# A nanobody against a regulator of nucleoside diphosphate kinase

The target is the regulator of nucleoside diphosphate kinase from Phenylobacterium, or possibly one domain of it. The binder is a 124-residue nanobody, with three variable loops called CDR1, CDR2 and CDR3.

Target sequence: MTTDLPPIYATSEDYERLTALRDKLRPGPGARLLFDELARLQVAAPDVEPFARLGARVRYLNAQNQRIKTARLVMPKEETLHESSVTVTSPMGAALLGLQAGREFAWRDHGGSHRRVTVLEILD

Starting nanobody: QVQLVESGGGLVQAGGSLKVSCAASGRTSGLFFVAWFRQAPGKEREFVSGIFRNDPAYYADSVKGRFTISRDNTKNTVSLQMDSLKPEDTAVYYCAANRKTEISIADENEYDYWGQGTQVTVSS

Modelled complex:
């Protein structure tokens, strides 16, 4: 299992924001992935290649529907500020958080179905 | 105004290897995703593999681990290395490409440009 998990990064500012968000959320099935990903999140050193930070536009392939989409990764209260956004509290947003281009991440949804996403580009 | 030409098809015994290549010419700088499809006799055309312009790759489950897609930017080609071939891999292999950044990758109707196909035959 563990050798296939890609590293995930945050800026120090985003790490603080995400930790504050986590403290406000109630644990539950819908938040489980986000809690797991926040537990392994690393604050990025200056030389780390671009990653899906808060506010980044991320182009990704959703393996379930085999669609390529572009969306901005956002905090929940920012969801309506952008034409195409994905919130970090959603399963897709939690899965994308901190990934670098070329990385793949897999998880099981609430119903037990296998989900997978591949990051194709970080546009900002 | 993009032409795609496949090459490298042929006859090979089961367990063998074969490499097919797709040469692109014309106004190629805007191509986003280059894919291989295949069509066996009496079956619908199916997605095999694709490569994004920044080199992330995706594979259908039936070929993952056996096939490798790659890009050679100096020759403007995309190649599919097919190892551990099975008789079920017998098909005409087609190269396809598009300029759209949000597509359903397995939907052949989403692709703007198509090659003529190259026959791959895997004997028992």
């Amino acid at each position: 299992m563990t050798t296939d998990l890609p590293p995930i990064y945050a800026t120090s500012e985003d790490y603080e924001r995400l930790t504050a968000l986590r403290d406000k959320l109630r644990p539950g099935p819908g938040a489980r992935l986000l809690f797991d990903e926040l537990a392994r999140l690393q604050v990025a050193a200056p030389d780390v290649e671009p990653f899906a930070r808060l506010g980044a536009r991320v182009r990704y392939l959703n393996a379930q529907n085999q669609r390529i989409k572009t969306a901005r990764l956002v905090m929940p209260k920012e969801e309506t500020l952008h034409e195409s956004s994905v919130t970090v509290t959603s399963p897709m947003g939690a899965a994308l958080l901190g990934l670098q281009a070329g990385r793949e991440f897999a998880w099981r949804d609430h119903g037990g179905s296998h989900r997978r996403v591949t990051v194709l580009e970080i546009l900002d | 105004q993009v032409q795609l030409v496949e090459s490298g098809g042929g006859l090979v015994q089961a367990g063998g290897s074969l490499k097919v290549s797709c040469a692109a010419s014309g106004r190629t700088s805007g191509l986003f995703f280059v894919a291989w499809f295949r069509q066996a006799p009496g079956k619908e055309r199916e997605f095999v593999s694709g490569i994004f312009r920044n080199d992330p790759a995706y594979y259908a489950d039936s070929v993952k681990g056996r096939f490798t897609i790659s890009r050679d930017n100096t020759k403007n080609t995309v190649s599919l290395q097919m190892d551990s071939l099975k008789p079920e891999d017998t098909a005409v292999y087609y190269c396809a490409a598009n300029r759209k950044t949000e597509i359903s990758i397995a939907d052949e109707n989403e692709y703007d440009y198509w090659g003529q196909g190259t026959q791959v035959t895997v004997s028992s």

The site lies mostly on β-strands of the target. It includes hydrophobic L61, I68 and L120, along with charged R59, R67, K69 and E121. Residues are numbered sequentially along each chain, without an antibody numbering scheme.

All structures and binding outcomes here are computed, not measured. Each variant makes one or two swaps in the best design so far and is compared with it.

## The polar residues of CDR2 and CDR3

What does N54E+E102D do to the starting nanobody?

Result: The modelled interaction stays about the same, and neither swap is kept. In CDR2, N54 hydrogen bonds to target E121, whereas E54 finds no steady partner. In CDR3, E102 lies against target I68 and K69 and hydrogen bonds to the backbone of target T70. The shorter D102 loses I68 but keeps the rest and adds another hydrogen bond to T70. Binder F32 also loses touch with target R59 and I68. Gains and losses may offset each other.

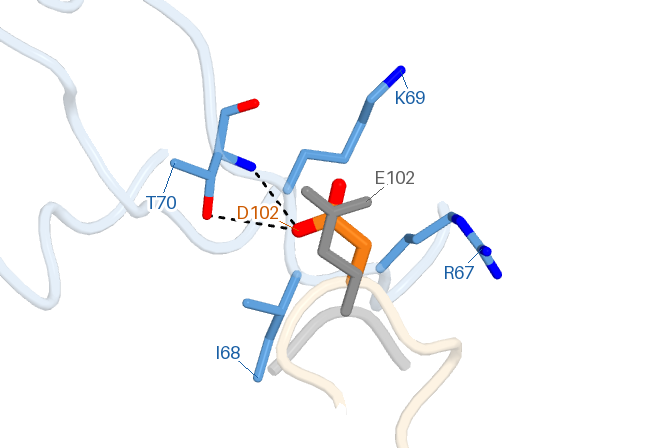
E102D beside target R67, I68, K69 and T70, with the old side chain in gray, the new one in orange and target residues in blue. Only one of the repeated predictions is pictured each time, with dashes for its possible hydrogen bonds; some don't hold up in repeat predictions, and the text doesn't count them.

How does E102Y fare at the same CDR3 position?

Result: The calculation disfavors it. The variant has no reliable binding pose, so its contacts are unknown. Plausibly, a rigid ring cannot lie along target K69 and reach the T70 backbone as the smaller acidic side chains do.

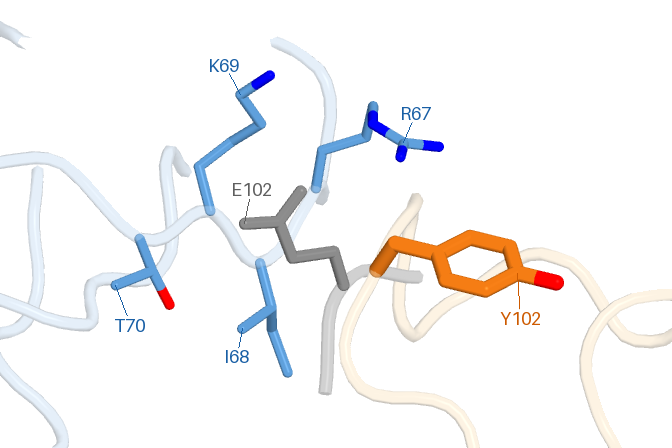
E102Y laid onto the earlier design's pose, near target R67, I68, K69 and T70.

What happens with R53S in CDR2?

Result: This swap is predicted to destabilize the complex, and the pose becomes uncertain. Binder R53 forms a salt bridge with target E121 while sitting near the positive charge of target R59. Serine would remove both attraction and repulsion, so the outcome suggests that the salt bridge matters more.

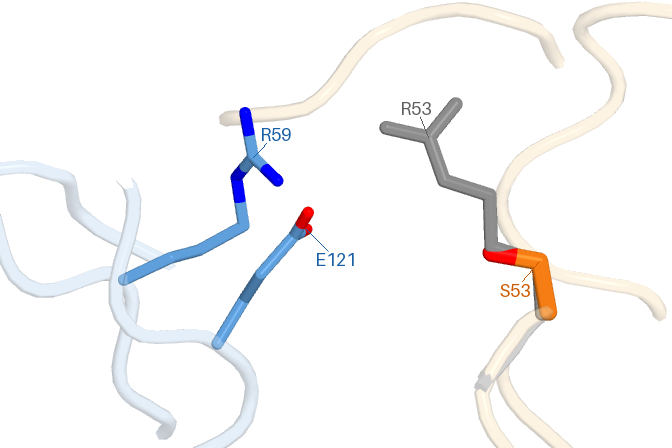
R53S with target R59 and E121.

## The surface around target L61, I68 and L120

What does F33W change in CDR1?

Result: The modelled interaction gets much stronger, and this becomes the best design so far. F33 has no steady contact with the target, but the larger W33 rests against target L61 and I68. Binder Y58 also gains contact with target A63, while binder F32 lets go of target R59 and I68. Tryptophan's double ring probably covers a hydrophobic patch that phenylalanine at this position cannot reach.

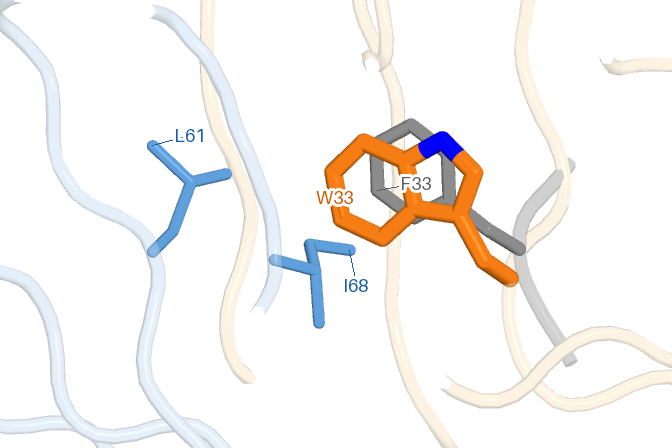
F33W with target L61 and I68.

With W33 in place, what comes of F52L+P56L in CDR2?

Result: The calculation sees little difference, so the pair is left behind. F52 touches target R59, L120 and E121, and L52 retains the last two. L56 meets target G102 and L120, just as proline does. Binder F32 regains target R59, but W33 loses target L61 and Y58 loses target A63. Both positions stay nonpolar and keep covering L120, which may be why the swaps are tolerated.

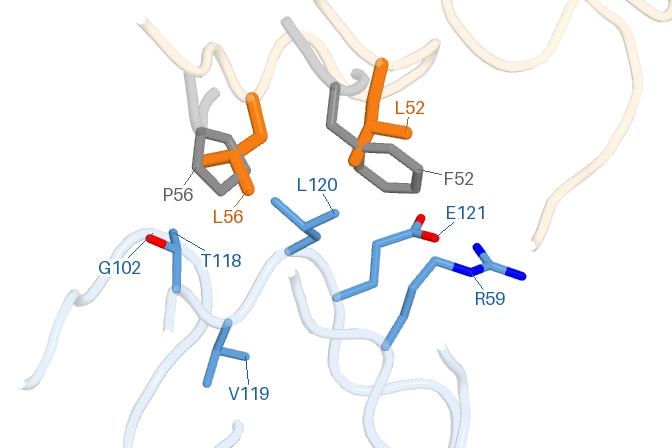
F52L+P56L near target R59, G102, L120 and E121.

## The CDR3 strand and its neighbors

Binder I103 pairs backbone to backbone with target I68. What is the effect of I103A?

Result: The modelled interaction gets weaker. A103 keeps the backbone hydrogen bond but loses isoleucine's side-chain contact with target I68. The backbone pairing evidently benefits from nonpolar packing beside it.

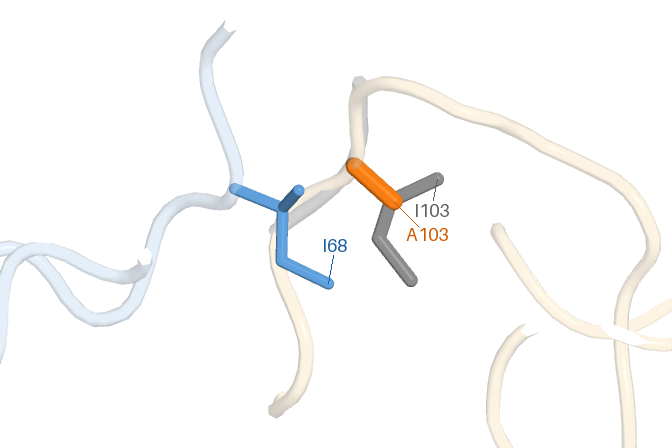
I103A with target I68.

And what about I103W?

Result: Predicted stability is essentially unchanged, and isoleucine stays. W103 preserves both the backbone bond and the packing against target I68. Elsewhere, binder E110 forms a salt bridge with target R67, binder K64 loses one with target E104, and two like-charge encounters disappear. There seems to be room for a large ring here, though no net reward for it.

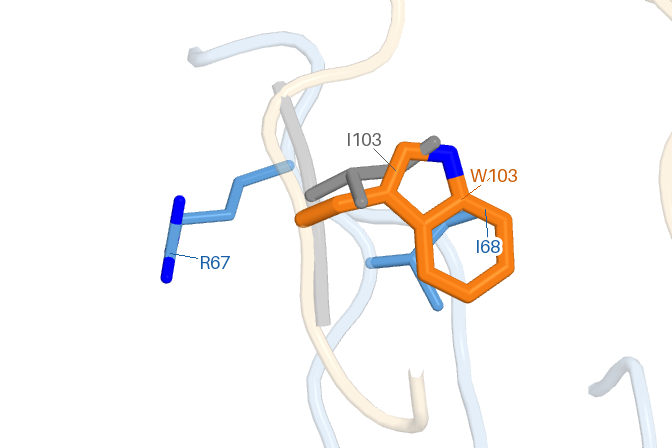
I103W with target R67 and I68.

How does the complex respond to F52Y+I105V?

Result: The pair is strongly disfavored by the calculation, and no trustworthy pose emerges. In the best design so far, binder I105 nestles against target L61, Q66 and I68 and makes a backbone hydrogen bond with Q66. Valine is one carbon smaller and may leave a gap. Tyrosine, meanwhile, adds a hydroxyl to a ring that lies against target R59, L120 and E121. This variant alone cannot separate the two effects.

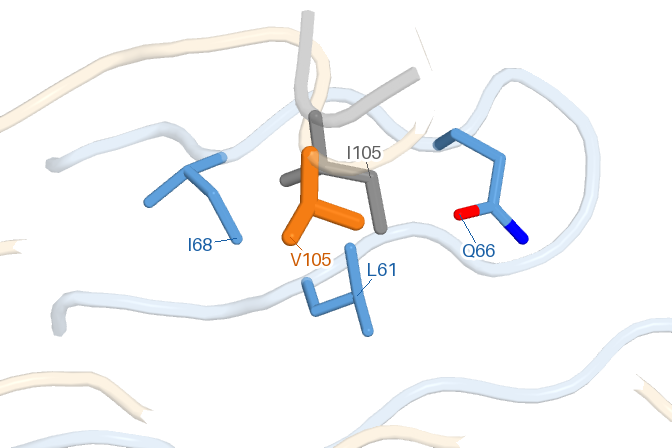
I105V with target L61, Q66 and I68.

What does Y58S do in CDR2?

Result: It is predicted to destabilize the complex severely, leaving the pose in doubt. The ring of binder Y58 covers target L61 and A63. Serine retains a hydroxyl but has little nonpolar surface, so the likely cost is the loss of that cover.

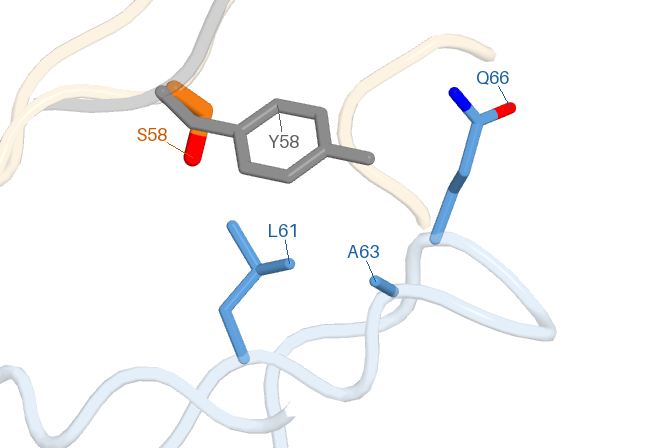
Y58S laid onto the earlier design's pose, near target L61, A63 and Q66.

What if the swap is I105L, which trades one isomer for another?

Result: The modelled interaction gets far weaker, with no dependable pose. Leucine matches isoleucine in size and greasiness but branches one carbon farther from the backbone. The space among target L61, Q66 and I68 therefore appears to be selective for shape, which would also fit the outcome of the variant containing valine.

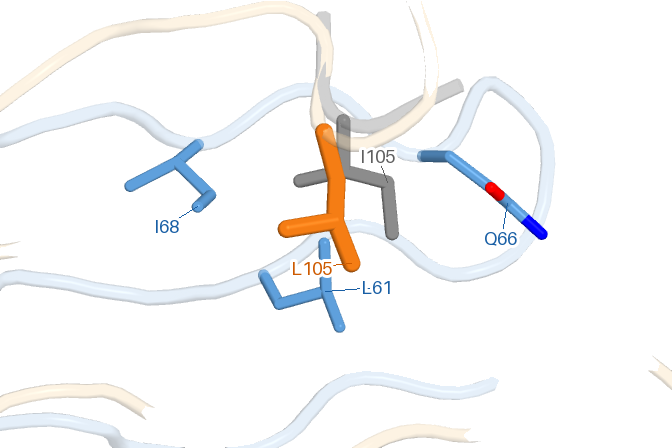
I105L with target L61, Q66 and I68.

How does the same exchange play out two residues earlier, as I103L?

Result: The calculation favors it, and L103 joins W33 in the best design so far. Like isoleucine, leucine bonds to the backbone of target I68 and packs against that residue. Binder K64 loses its salt bridge with target E104. These contacts do not explain the gain, although leucine may simply sit more comfortably against I68.

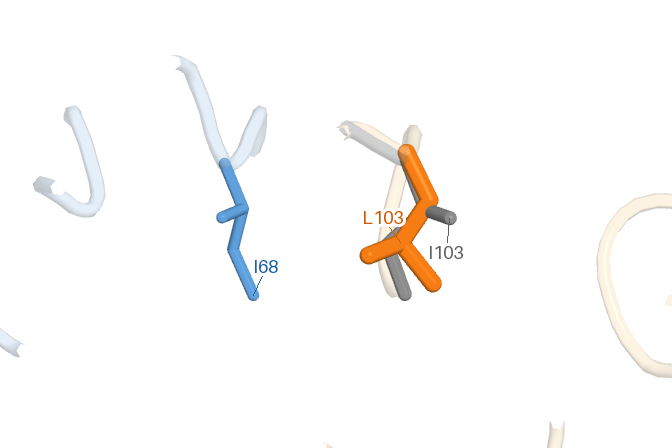
I103L with target I68.

What follows from W33Y+L103E?

Result: A large destabilization is predicted, and the binder cannot be placed with confidence. W33 and L103 both lie against target I68, and W33 also reaches target L61. Tyrosine offers a smaller ring, while glutamate brings a charge to a nonpolar contact. Either swap, or both, could be responsible.

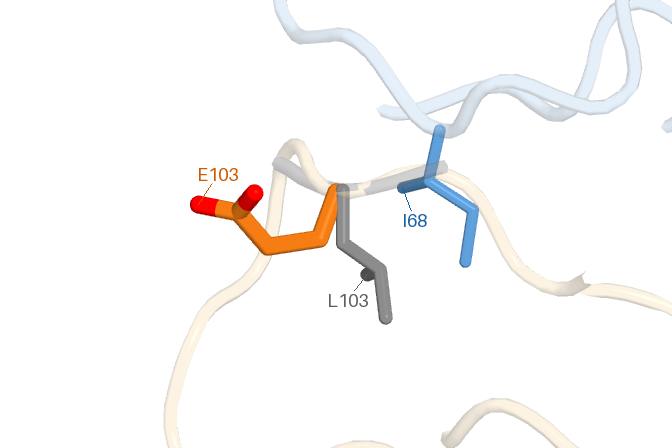
L103E laid onto the earlier design's pose, near target I68.

## The rim of the interface

What does A57T contribute in CDR2?

Result: The modelled interaction hardly shifts, and alanine stays. A57 has no steady partner, and T57 only grazes target T118. The salt bridge between binder K64 and target E104 returns without a noticeable benefit. Position 57 is probably too peripheral for this small change to count.

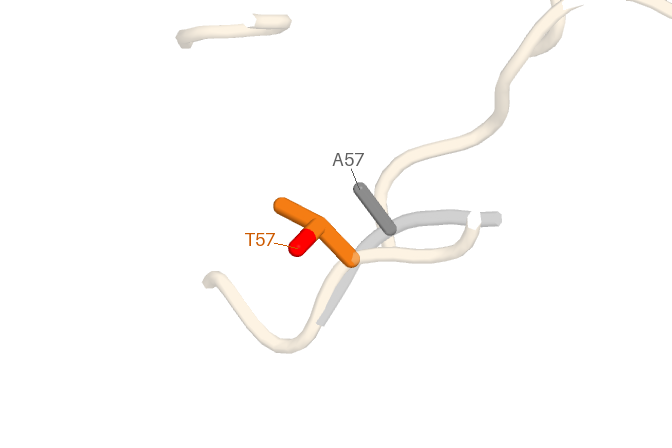
A57T, with no target residue close enough to be drawn.

What about F32Y in CDR1?

Result: The calculation is indifferent to it, and it is not carried forward. In the current design neither ring makes steady contact with the target, so the added hydroxyl has no target partner. Binder K64 again pairs with target E104, to little apparent effect.

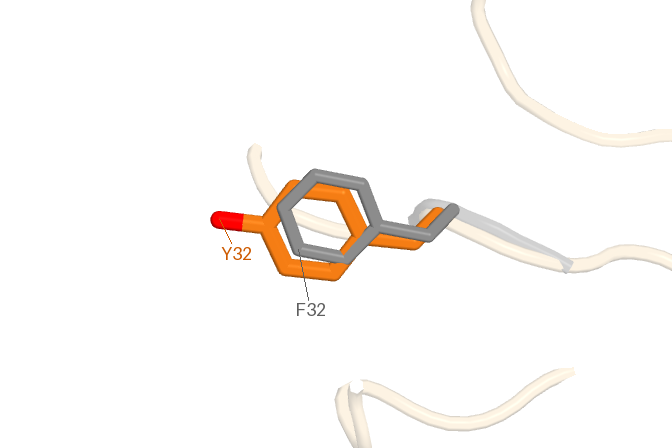
F32Y, with no target residue near enough to be drawn.

How does E110W fare in CDR3?

Result: The modelled interaction weakens sharply. Binder E110 only brushes target R67 in the best design so far, and W110 does the same, so the contacts do not account for the loss. Glutamate does form a salt bridge with R67 in the starting design. It may still supply a useful opposite charge, or help CDR3 hold its shape.

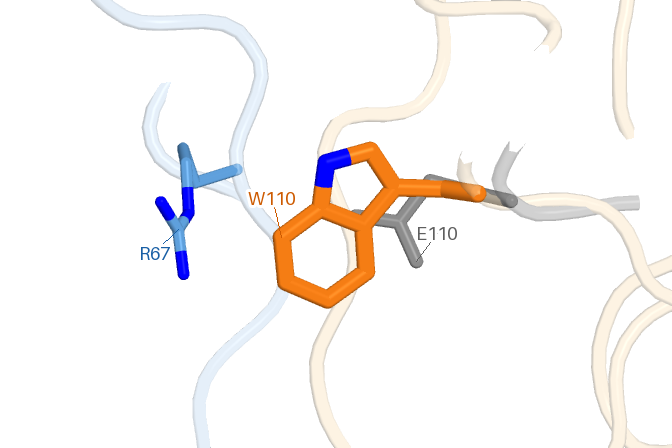
E110W with target R67.

## CDR2 opposite target R59 and E121

What is the effect of F52Y+D55G?

Result: The pair is predicted to stabilize the complex, and both swaps enter the best design so far. Y52 keeps phenylalanine's packing against target R59, L120 and E121, and its hydroxyl adds hydrogen bonds to R59 and E121. Neither D55 nor G55 steadily touches the target, though glycine could ease the turn of the loop. The new bonds are an appealing explanation, but neither swap is tested alone. Since Y52 is accommodated here, I105V becomes the likelier cause of the loss with F52Y+I105V.

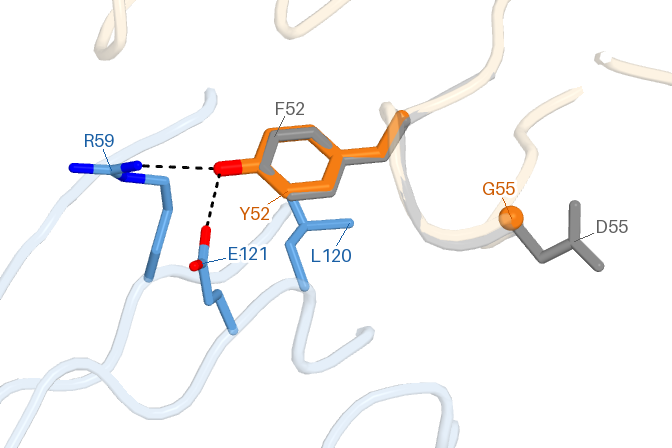
F52Y+D55G near target R59, L120 and E121.

What happens with Y52P+E102I?

Result: The calculation heavily disfavors this variant and gives it no convincing pose. Proline lacks the aromatic ring and hydroxyl that engage target R59 and E121, and it may distort CDR2. Isoleucine has no polar side-chain group to offer the backbone of target T70. The loss cannot be assigned to either swap alone.

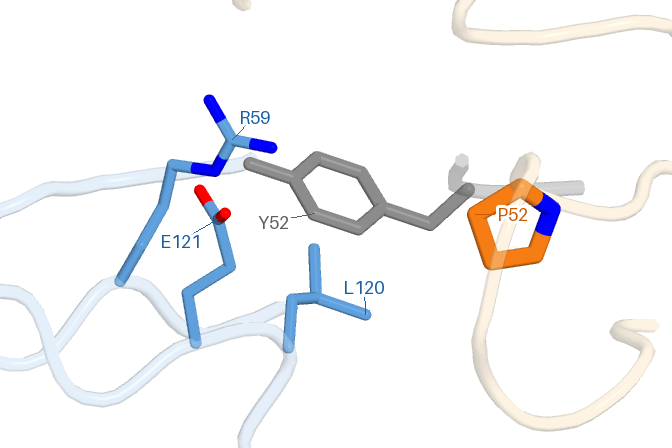
Y52P with target R59, L120 and E121.

## What this target wants from a binder

The best design overall carries F33W+F52Y+D55G+I103L. Its modelled interaction is much stronger than that of the starting nanobody, and its interface is predicted with confidence.

Final nanobody: QVQLVESGGGLVQAGGSLKVSCAASGRTSGLFWVAWFRQAPGKEREFVSGIYRNGPAYYADSVKGRFTISRDNTKNTVSLQMDSLKPEDTAVYYCAANRKTELSIADENEYDYWGQGTQVTVSS

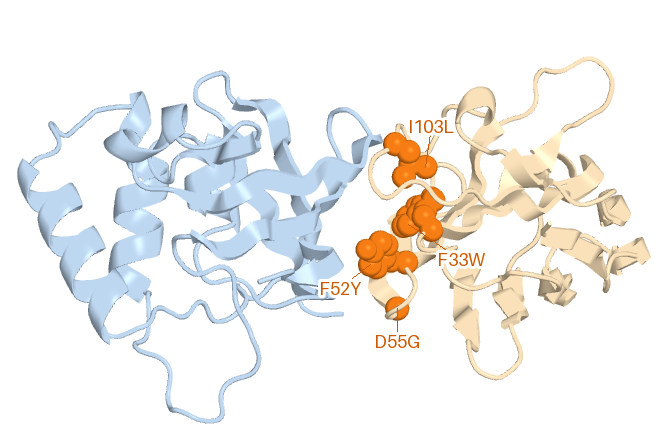
The whole final complex, with the target in pale blue, the binder in pale orange and side chains that differ from the start as orange spheres.

Above all, the predictions favor well-fitted hydrophobic cover over target L61 and I68. That means tryptophan at binder position 33, which rests on target I68 in the final design, and the ring of binder Y58 over target L61 and A63. CDR3 pairs with the target's backbone through positions 103 and 105. Position 103 prefers a sizeable nonpolar side chain, with leucine the best of those tried, while position 105 appears to need isoleucine's particular shape.

Around that core, the calculation favors matched polar partners. Binder R53 supplies a positive charge for target E121, and Y52, introduced together with G55, bonds to target R59 and E121. A small or flexible acidic side chain at binder position 102 reaches target T70. Glutamate is worth keeping at binder position 110, although its role is unclear.

The predictions argue against shrinking binder residues 53, 58 or 103, reshaping 105, or putting bulky rings at 102 or 110. Proline at 52 and a charge at 103 are suspect too, though each appears only alongside another swap. Conservative changes at binder positions 32 and 57 make little predicted difference.